# Changing a nanobody against carbon monoxide dehydrogenase

A cysteine on a helix lay at the center of this site on carbon monoxide dehydrogenase from Sulfolobaceae, with nonpolar and charged side chains around it. The binder was a 115-residue nanobody. All structures and shifts in binding below were computed, and none was measured.

Target sequence, possibly a single domain: MNEISGKEEIRDKEVAIKILGNKDNLLKCTPNVTKVEGNKFTAEMKMGPLQIELEGEIRDFQVLNNEVKNVIEVSGPGIIITINTNVKVEDKYVEWHASYDVRGPLSNAIRKTIDSKAKEVTKEIIACTLSLINVSNNS

Starting nanobody: EVQLVESGGGLVQAGESLRLSCAASGSIFSHGFGGWYRQPPGKQREGVAAIFSAEFIAYAESVKGRFAISKANAKNTVYLQMNSLRPEDTAVYYCKVFVRADDYWGQGTQVTVSS

In silico complex, binder last:
Amino acid sequence: MNEISGKEEIRDKEVAIKILGNKDNLLKCTPNVTKVEGNKFTAEMKMGPLQIELEGEIRDFQVLNNEVKNVIEVSGPGIIITINTNVKVEDKYVEWHASYDVRGPLSNAIRKTIDSKAKEVTKEIIACTLSLINVSNNS
Amino acid sequence: EVQLVESGGGLVQAGESLRLSCAASGSIFSHGFGGWYRQPPGKQREGVAAIFSAEFIAYAESVKGRFAISKANAKNTVYLQMNSLRPEDTAVYYCKVFVRADDYWGQGTQVTVSS
């Protein structure tokens, strides 16, 4: 099971919910996005010397009280990656949890590389979103 | 391991400009994003500006139009151009960089703006 989680300080709960509840920010914080159409996007991924084009879609984006949930599905040549993210916003911090699953007829070595890359991208999205929240809370 | 060095702080008069620099000493800066934070005297640290890409930049409302953040990947450096400085901009300014799936902070540089 591929899961990561964390707890990060924030300064303004209402700003955090506003930033997290805007799916455009999620897309802007997703690395290597080359094209966006509504909930769908195109991205590129480096695997050693290879550049692979991926198609993605934000599914099940939900904002409920102080909780933001989403599912992102990413497809490539023989690959489906599903990322589930849950962020719970408290007064002074957020708690976040993400799980990801890689499906397809992949060798163990390629699967490990994709799993590692998915983890890195997930961390980058979270760090980008948190930085945006913490800059935007001044007003 | 990434180490960050801020420079360019100092004492200036209101209305003047300063340019802060944040250089990564570990040589790898091309695959991340950067930002500037500040801690005014007796106050909590606050976000000032962040640059995620050339086309995705965010500023605190209090500095919009006066400050400009930029990034020179070839030099592993993030800059903050601070124009029209005011006494309320007085703070220790910190560089923060996210790179290689982790956050790194500089040690800070003092900016003092006298009236």

Numbering runs sequentially along each chain, without an antibody scheme. The cysteine, target C128, touched binder F33 in CDR1 and F52 in CDR2. Binder F56 rested against target K28, C29 and L132, while F98 in CDR3 covered target K123, E124 and A127. Each variant was built from and compared with the reference, the best design so far.

## Variant 1: S30T and G32R

According to the structural model, S30T with G32R left binding about the same. Neither CDR1 position had touched the target steadily, and T30 still did not. R32 formed a salt bridge with target E124, but without evident net benefit, so the starting design remained the reference.

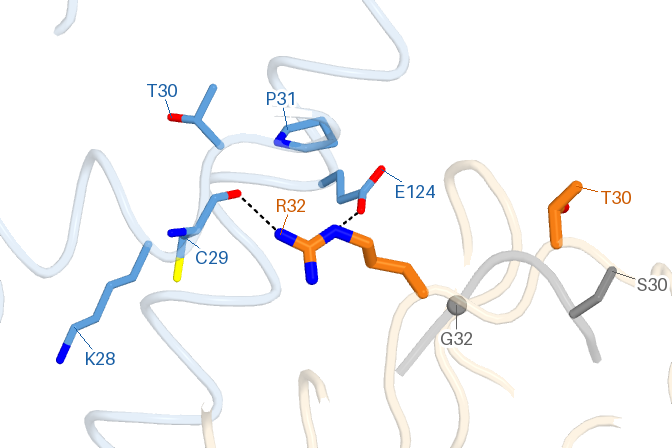
G32R and S30T near target K28, P31 and E124, with old side chains gray, new ones orange and target residues blue. The close-ups each come from a single predicted structure, whose polar contacts are dashed; the text counts only contacts that most of the models share.

## Variant 2: F56W and A58V

Modeling suggested that, upon F56W and A58V, the binder lost much of its affinity. Both changes enlarged CDR2 side chains beside target L132, which F56 had pressed against and A58 had grazed. The variant could not be placed reliably, leaving no contacts to explain the loss.

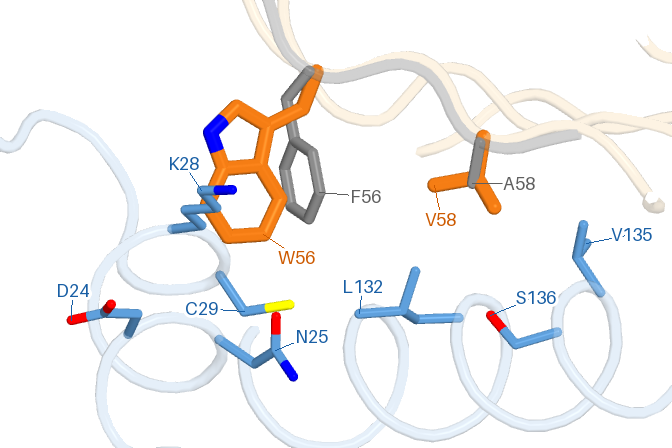
F56W and A58V laid onto the reference pose, near target K28, C29, L132 and V135.

## Variant 3: F52Y and F56G

Following F52Y and F56G, predicted binding was greatly reduced. The two CDR2 phenylalanines had covered target C29, C128 and L132 between them, and no dependable pose replaced that arrangement. Removing one ring and adding a hydroxyl to the other plausibly spoiled a nonpolar fit.

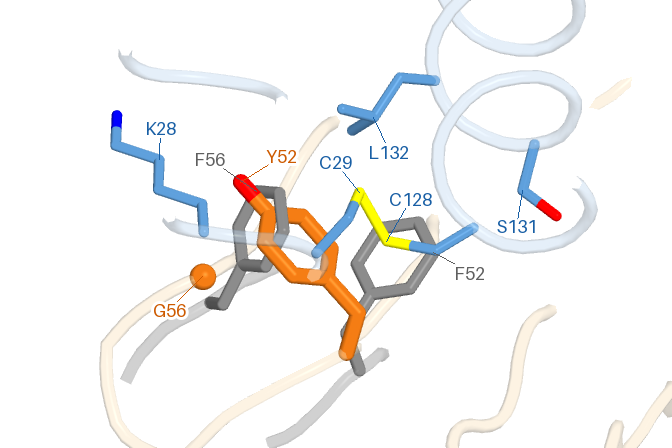
F52Y and F56G with target K28, C29, C128, S131 and L132.

## Variant 4: F29E, G32R, F56W and A101G

Here F29E, G32R, F56W and A101G were examined, and they enhanced predicted binding. Binder W56 kept the phenylalanine's contacts and extended its larger ring to target C128, while R32 again paired with target E124. Binder position 29 still made no steady contact, and 101 still skimmed target K123.

All four changes entered the reference, though none could be credited alone. F56W had also been part of a large loss, so its effect probably depended on its companions.

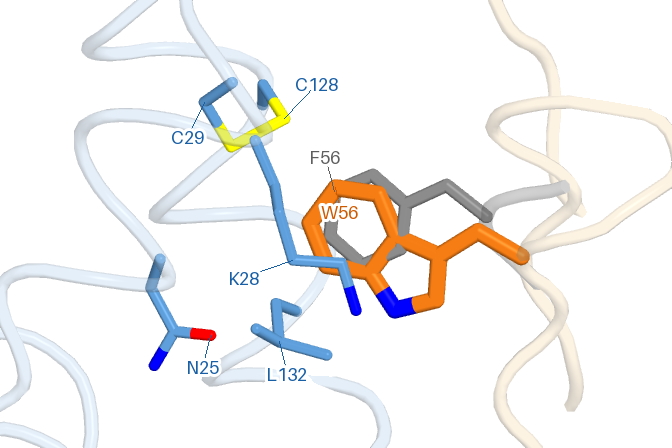
F56W with target N25, K28, C29, C128 and L132.

## Variant 5: F33T, A58W, F98R and G101W

Predicted binding after F33T, A58W, F98R and G101W was far weaker, and no reliable pose emerged. Binder F33 and F98 had both covered target A127, whereas A58 and G101 had made only glancing contacts. Stripping away central rings while adding bulk at the edges may have disrupted the fit.

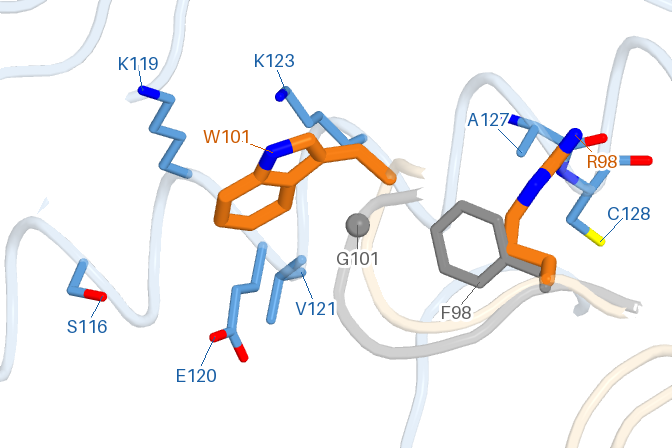
F98R and G101W laid onto the reference pose, near target E120, K123 and A127.

## Variant 6: A58V and R100A

According to the structural model, A58V with R100A increased binding. Binder V58 settled against target L132 and V135, which alanine had hardly reached, a natural match of aliphatic side chains. In CDR3, A100 gave up arginine's faint contact with target E120, and nearby D102 gained a salt bridge to target K123. Either new interaction could have helped, and both changes were carried forward.

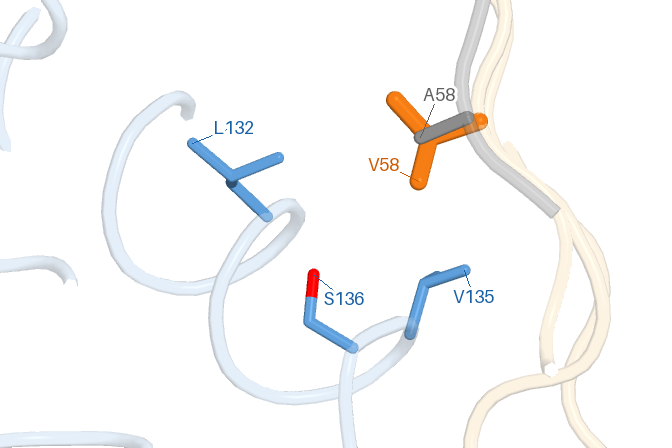
A58V with target L132, V135 and S136.

## Variant 7: F33W, Y59K, F98Y and G101N

Modeling suggested that, upon F33W, Y59K, F98Y and G101N, the binder lost affinity. W33 added a hydrogen bond to target S131, N101 added one to the backbone of target E120, and position 59 stayed marginal. However, target K123 lost both its contact with binder position 98 and its salt bridge with binder D102. Those losses may have outweighed the new bonds.

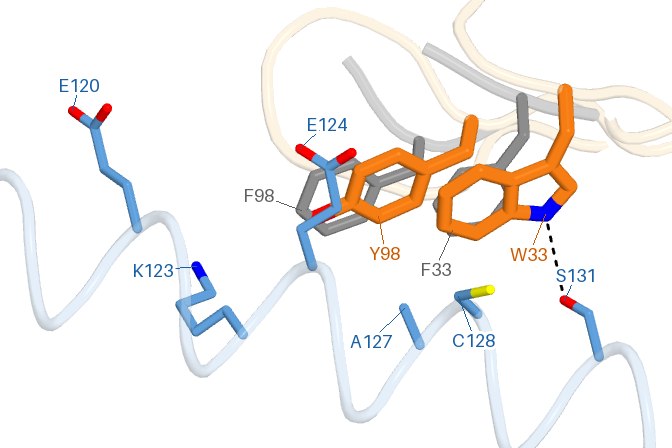
F33W and F98Y with target K123, E124, A127, C128 and S131.

## Variant 8: F33I and G101S

Following F33I and G101S, computed binding was reduced. Binder I33 still met target A127 and C128, and S101 lay more fully against target E120 and K123 than glycine had, but the salt bridge from binder D102 disappeared. The missing ring or a disturbed CDR3 loop could have been responsible.

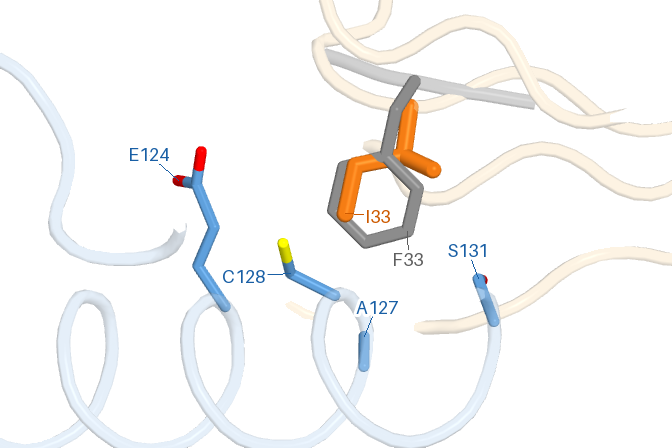
F33I with target E124, A127, C128 and S131.

## Variant 9: R32A, F52L, W56Q and D102M

This variant combined R32A, F52L, W56Q and D102M, which sharply diminished predicted binding. The salt bridges to target E124 and K123 both vanished. Binder L52 kept target C128 and L132 but traded S131 for K28, and Q56 retained only target K28. Charge pairing and nonpolar coverage were thus lost together.

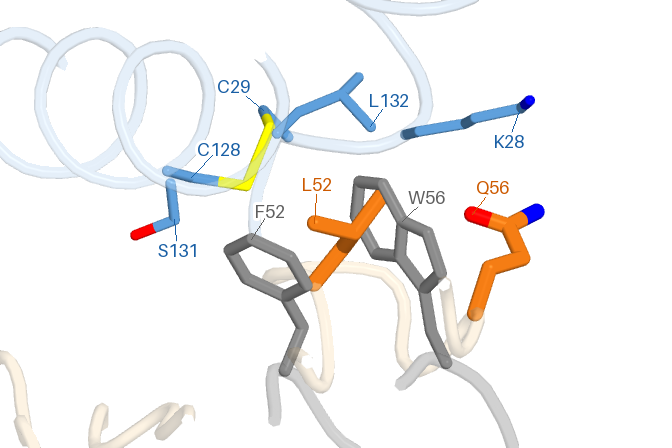
F52L and W56Q with target K28, C29, C128, S131 and L132.

## Variant 10: F33I, W56Y, K96L and G101Y

Expected binding after F33I, W56Y, K96L and G101Y was much poorer. Two binder side chains touching target C128 shrank, while K96 and G101 had only brushed target S131 and K123, respectively. Without a trustworthy pose, the cause stayed unresolved.

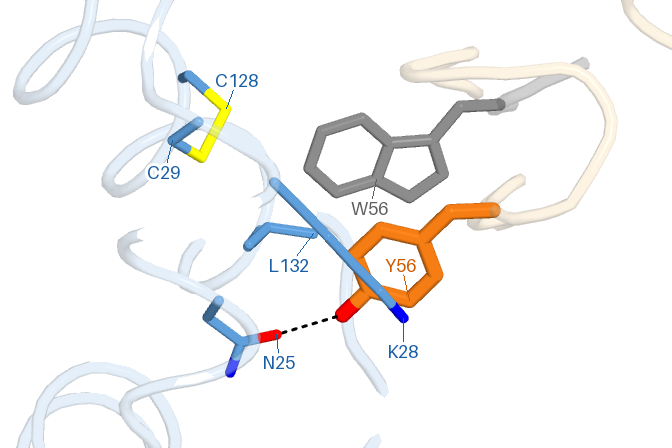
W56Y with target N25, K28, C29, C128 and L132.

## Variant 11: D102E and D103H

According to the structural model, D102E with D103H decreased binding. Binder H103 made fuller contact with target A127 than aspartate had, but E102 failed to keep the salt bridge to target K123. Since glutamate preserved the charge, side-chain length seemed to matter for this pairing.

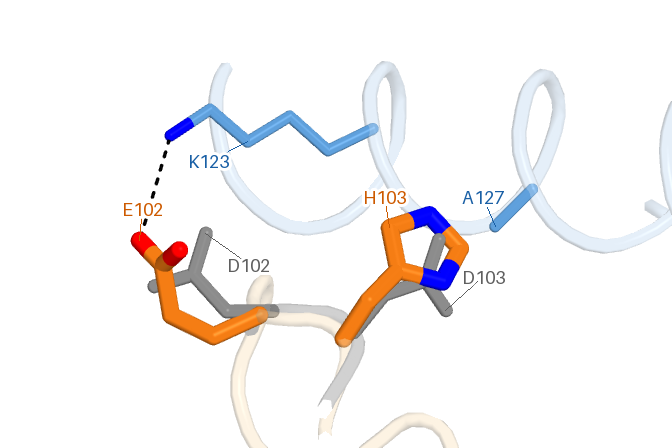
D102E and D103H with target K123 and A127.

## Variant 12: F33W and F52Y

Modeling suggested that, upon F33W and F52Y, affinity fell steeply. Both rings kept their partners, W33 also reached target S131, and Y52 formed hydrogen bonds to target S131 and the L132 backbone. These contacts did not explain the loss, although crowding or the cost of burying polar groups might have contributed.

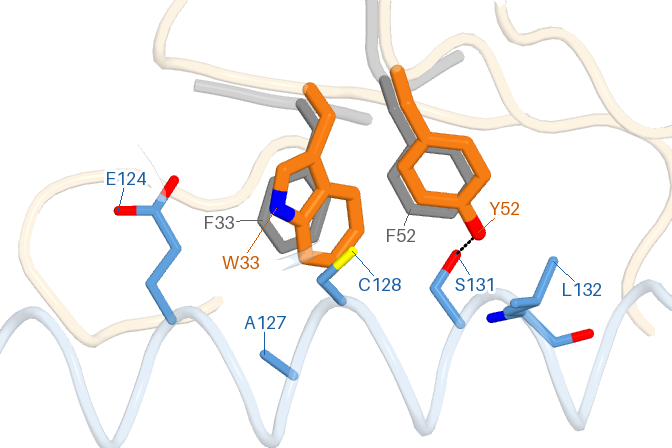
F52Y and F33W with target A127, C128, S131 and L132.

## Variant 13: Y59W and D102F

Following Y59W and D102F, predicted binding dropped markedly. Binder position 59 still only grazed target V135, and uncharged F102 lost hold of target K123. Binder R32 gained contact with target P31 and a hydrogen bond to the K28 backbone, apparently too little to compensate.

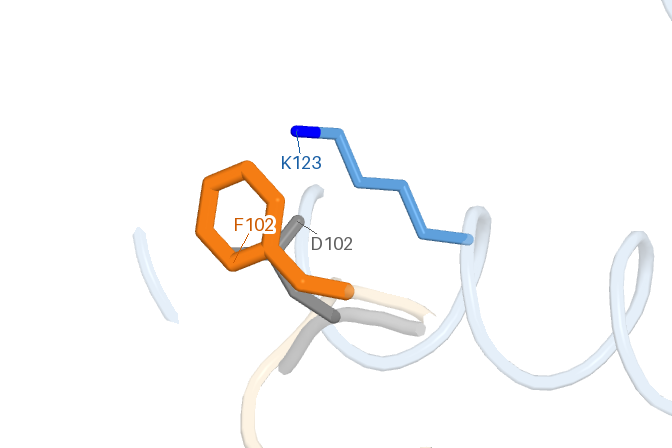
D102F with target K123.

## Variant 14: R32M, F33L, G101R and D102I

Next came R32M, F33L, G101R and D102I, which greatly diminished modeled binding. No convincing pose was found. The changes removed the charged partners of target E124 and K123 and a ring over target A127, and binder R101 may also have brought positive charge near target K123.

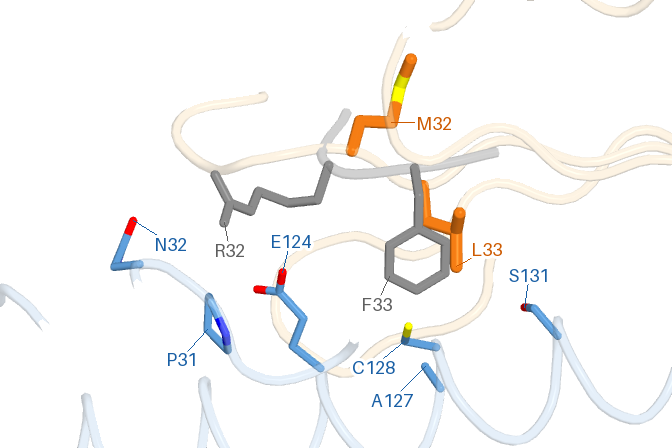
F33L and R32M laid onto the reference pose, near target E124, A127 and C128.

## Variant 15: H31I and A54E

Predicted binding after H31I and A54E was improved. Neither position, in CDR1 and CDR2 respectively, touched the target steadily before or after, so contacts offered no explanation. An indirect effect on loop shape or overall charge was possible. Both changes joined the reference.

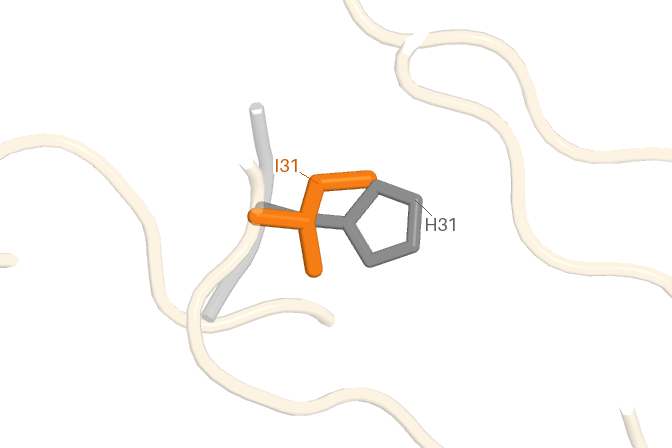
H31I, with no target residue near enough to be drawn.

## Variant 16: I31H, R32G, W56F and G101A

According to the structural model, the reversions I31H, R32G, W56F and G101A decreased binding. G32 lost the salt bridge to target E124, F56 no longer reached target C29 or C128, and D102 lost its bridge to target K123. Binder H31 brushed target E124 and A101 leaned on target E120, seemingly poor substitutes.

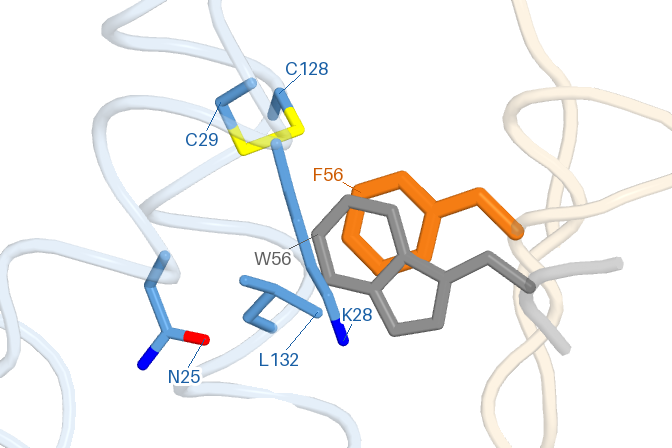
W56F with target N25, K28, C29, C128 and L132.

## Variant 17: W56Q and D102W

Modeling suggested that, upon W56Q and D102W, the binder lost a great deal of affinity. Polar Q56 abandoned target C29, C128 and L132, keeping only K28, and W102 could not form the salt bridge with target K123. Binder E29 also came near target E120, a potentially repulsive pairing.

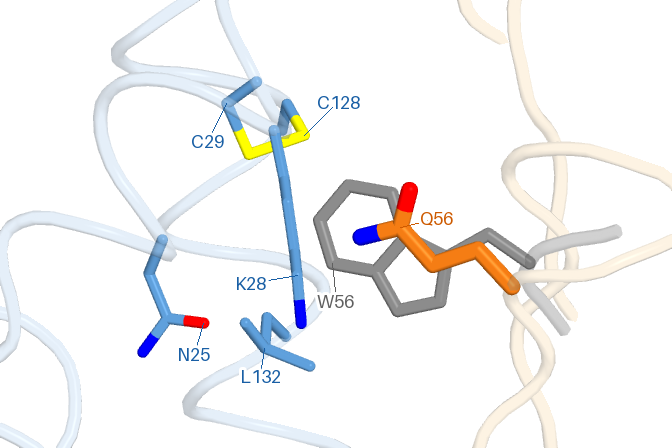
W56Q with target N25, K28, C29, C128 and L132.

## Variant 18: R32Y, A50R, F98W and D103E

Following R32Y, A50R, F98W and D103E, computed binding was severely reduced, and the pose was uncertain. Binder R32 and F98 had both engaged target E124, while A50 and D103 had lightly touched target V135 and A127, respectively. Losing a salt bridge or putting arginine beside a nonpolar residue may have been costly.

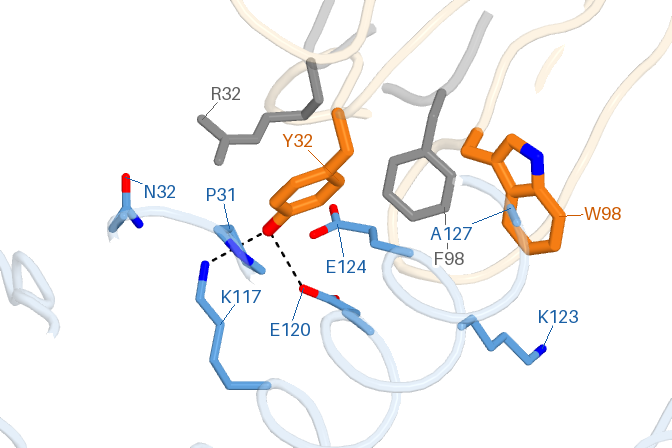
R32Y and F98W with target P31, K123, E124 and A127.

## The final design

Variant 15 was the best overall, with far better predicted binding than the start. It carried F29E, H31I, G32R, A54E, F56W, A58V, R100A and A101G. In its confidently modeled interface, the framework also took part, with binder E46 forming a salt bridge to target R11 and G47 a backbone hydrogen bond to target N134.

Final sequence: EVQLVESGGGLVQAGESLRLSCAASGSIESIRFGGWYRQPPGKQREGVAAIFSEEWIVYAESVKGRFAISKANAKNTVYLQMNSLRPEDTAVYYCKVFVAGDDYWGQGTQVTVSS

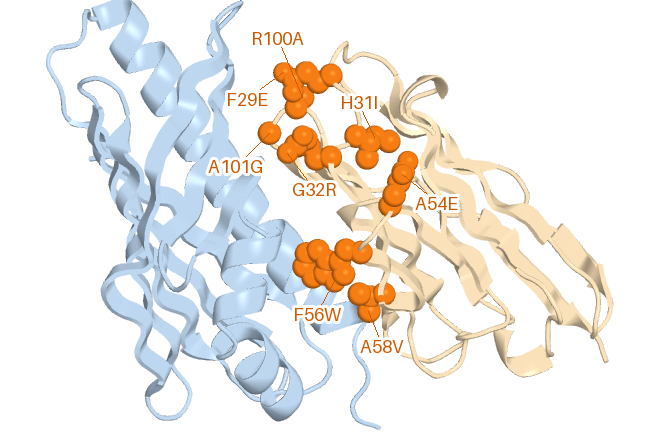
The whole final complex, with the target pale blue, the binder pale orange and side chains that differ from the start as orange spheres.

## What this target wants from a binder

The predictions favored a nonpolar, mostly aromatic cover around target C128. Phenylalanines at binder positions 33, 52 and 98 lay along the helix, tryptophan at 56 spanned target K28, C29, C128 and L132, and valine at 58 met target L132 and V135. Context mattered, since W56 and V58 fared badly as a pair in the starting design.

At the charged edge, the predictions favored binder D102 opposite target K123 and, less clearly, R32 opposite target E124. Every variant that replaced D102 or G101 fared worse, though always alongside other changes. Glycine may have let the loop position the aspartate.

Designs fared poorly when they enlarged or replaced the central phenylalanines, shrank position 56 or broke the salt bridge to target K123. Extra hydrogen bonds did not rescue their predicted binding.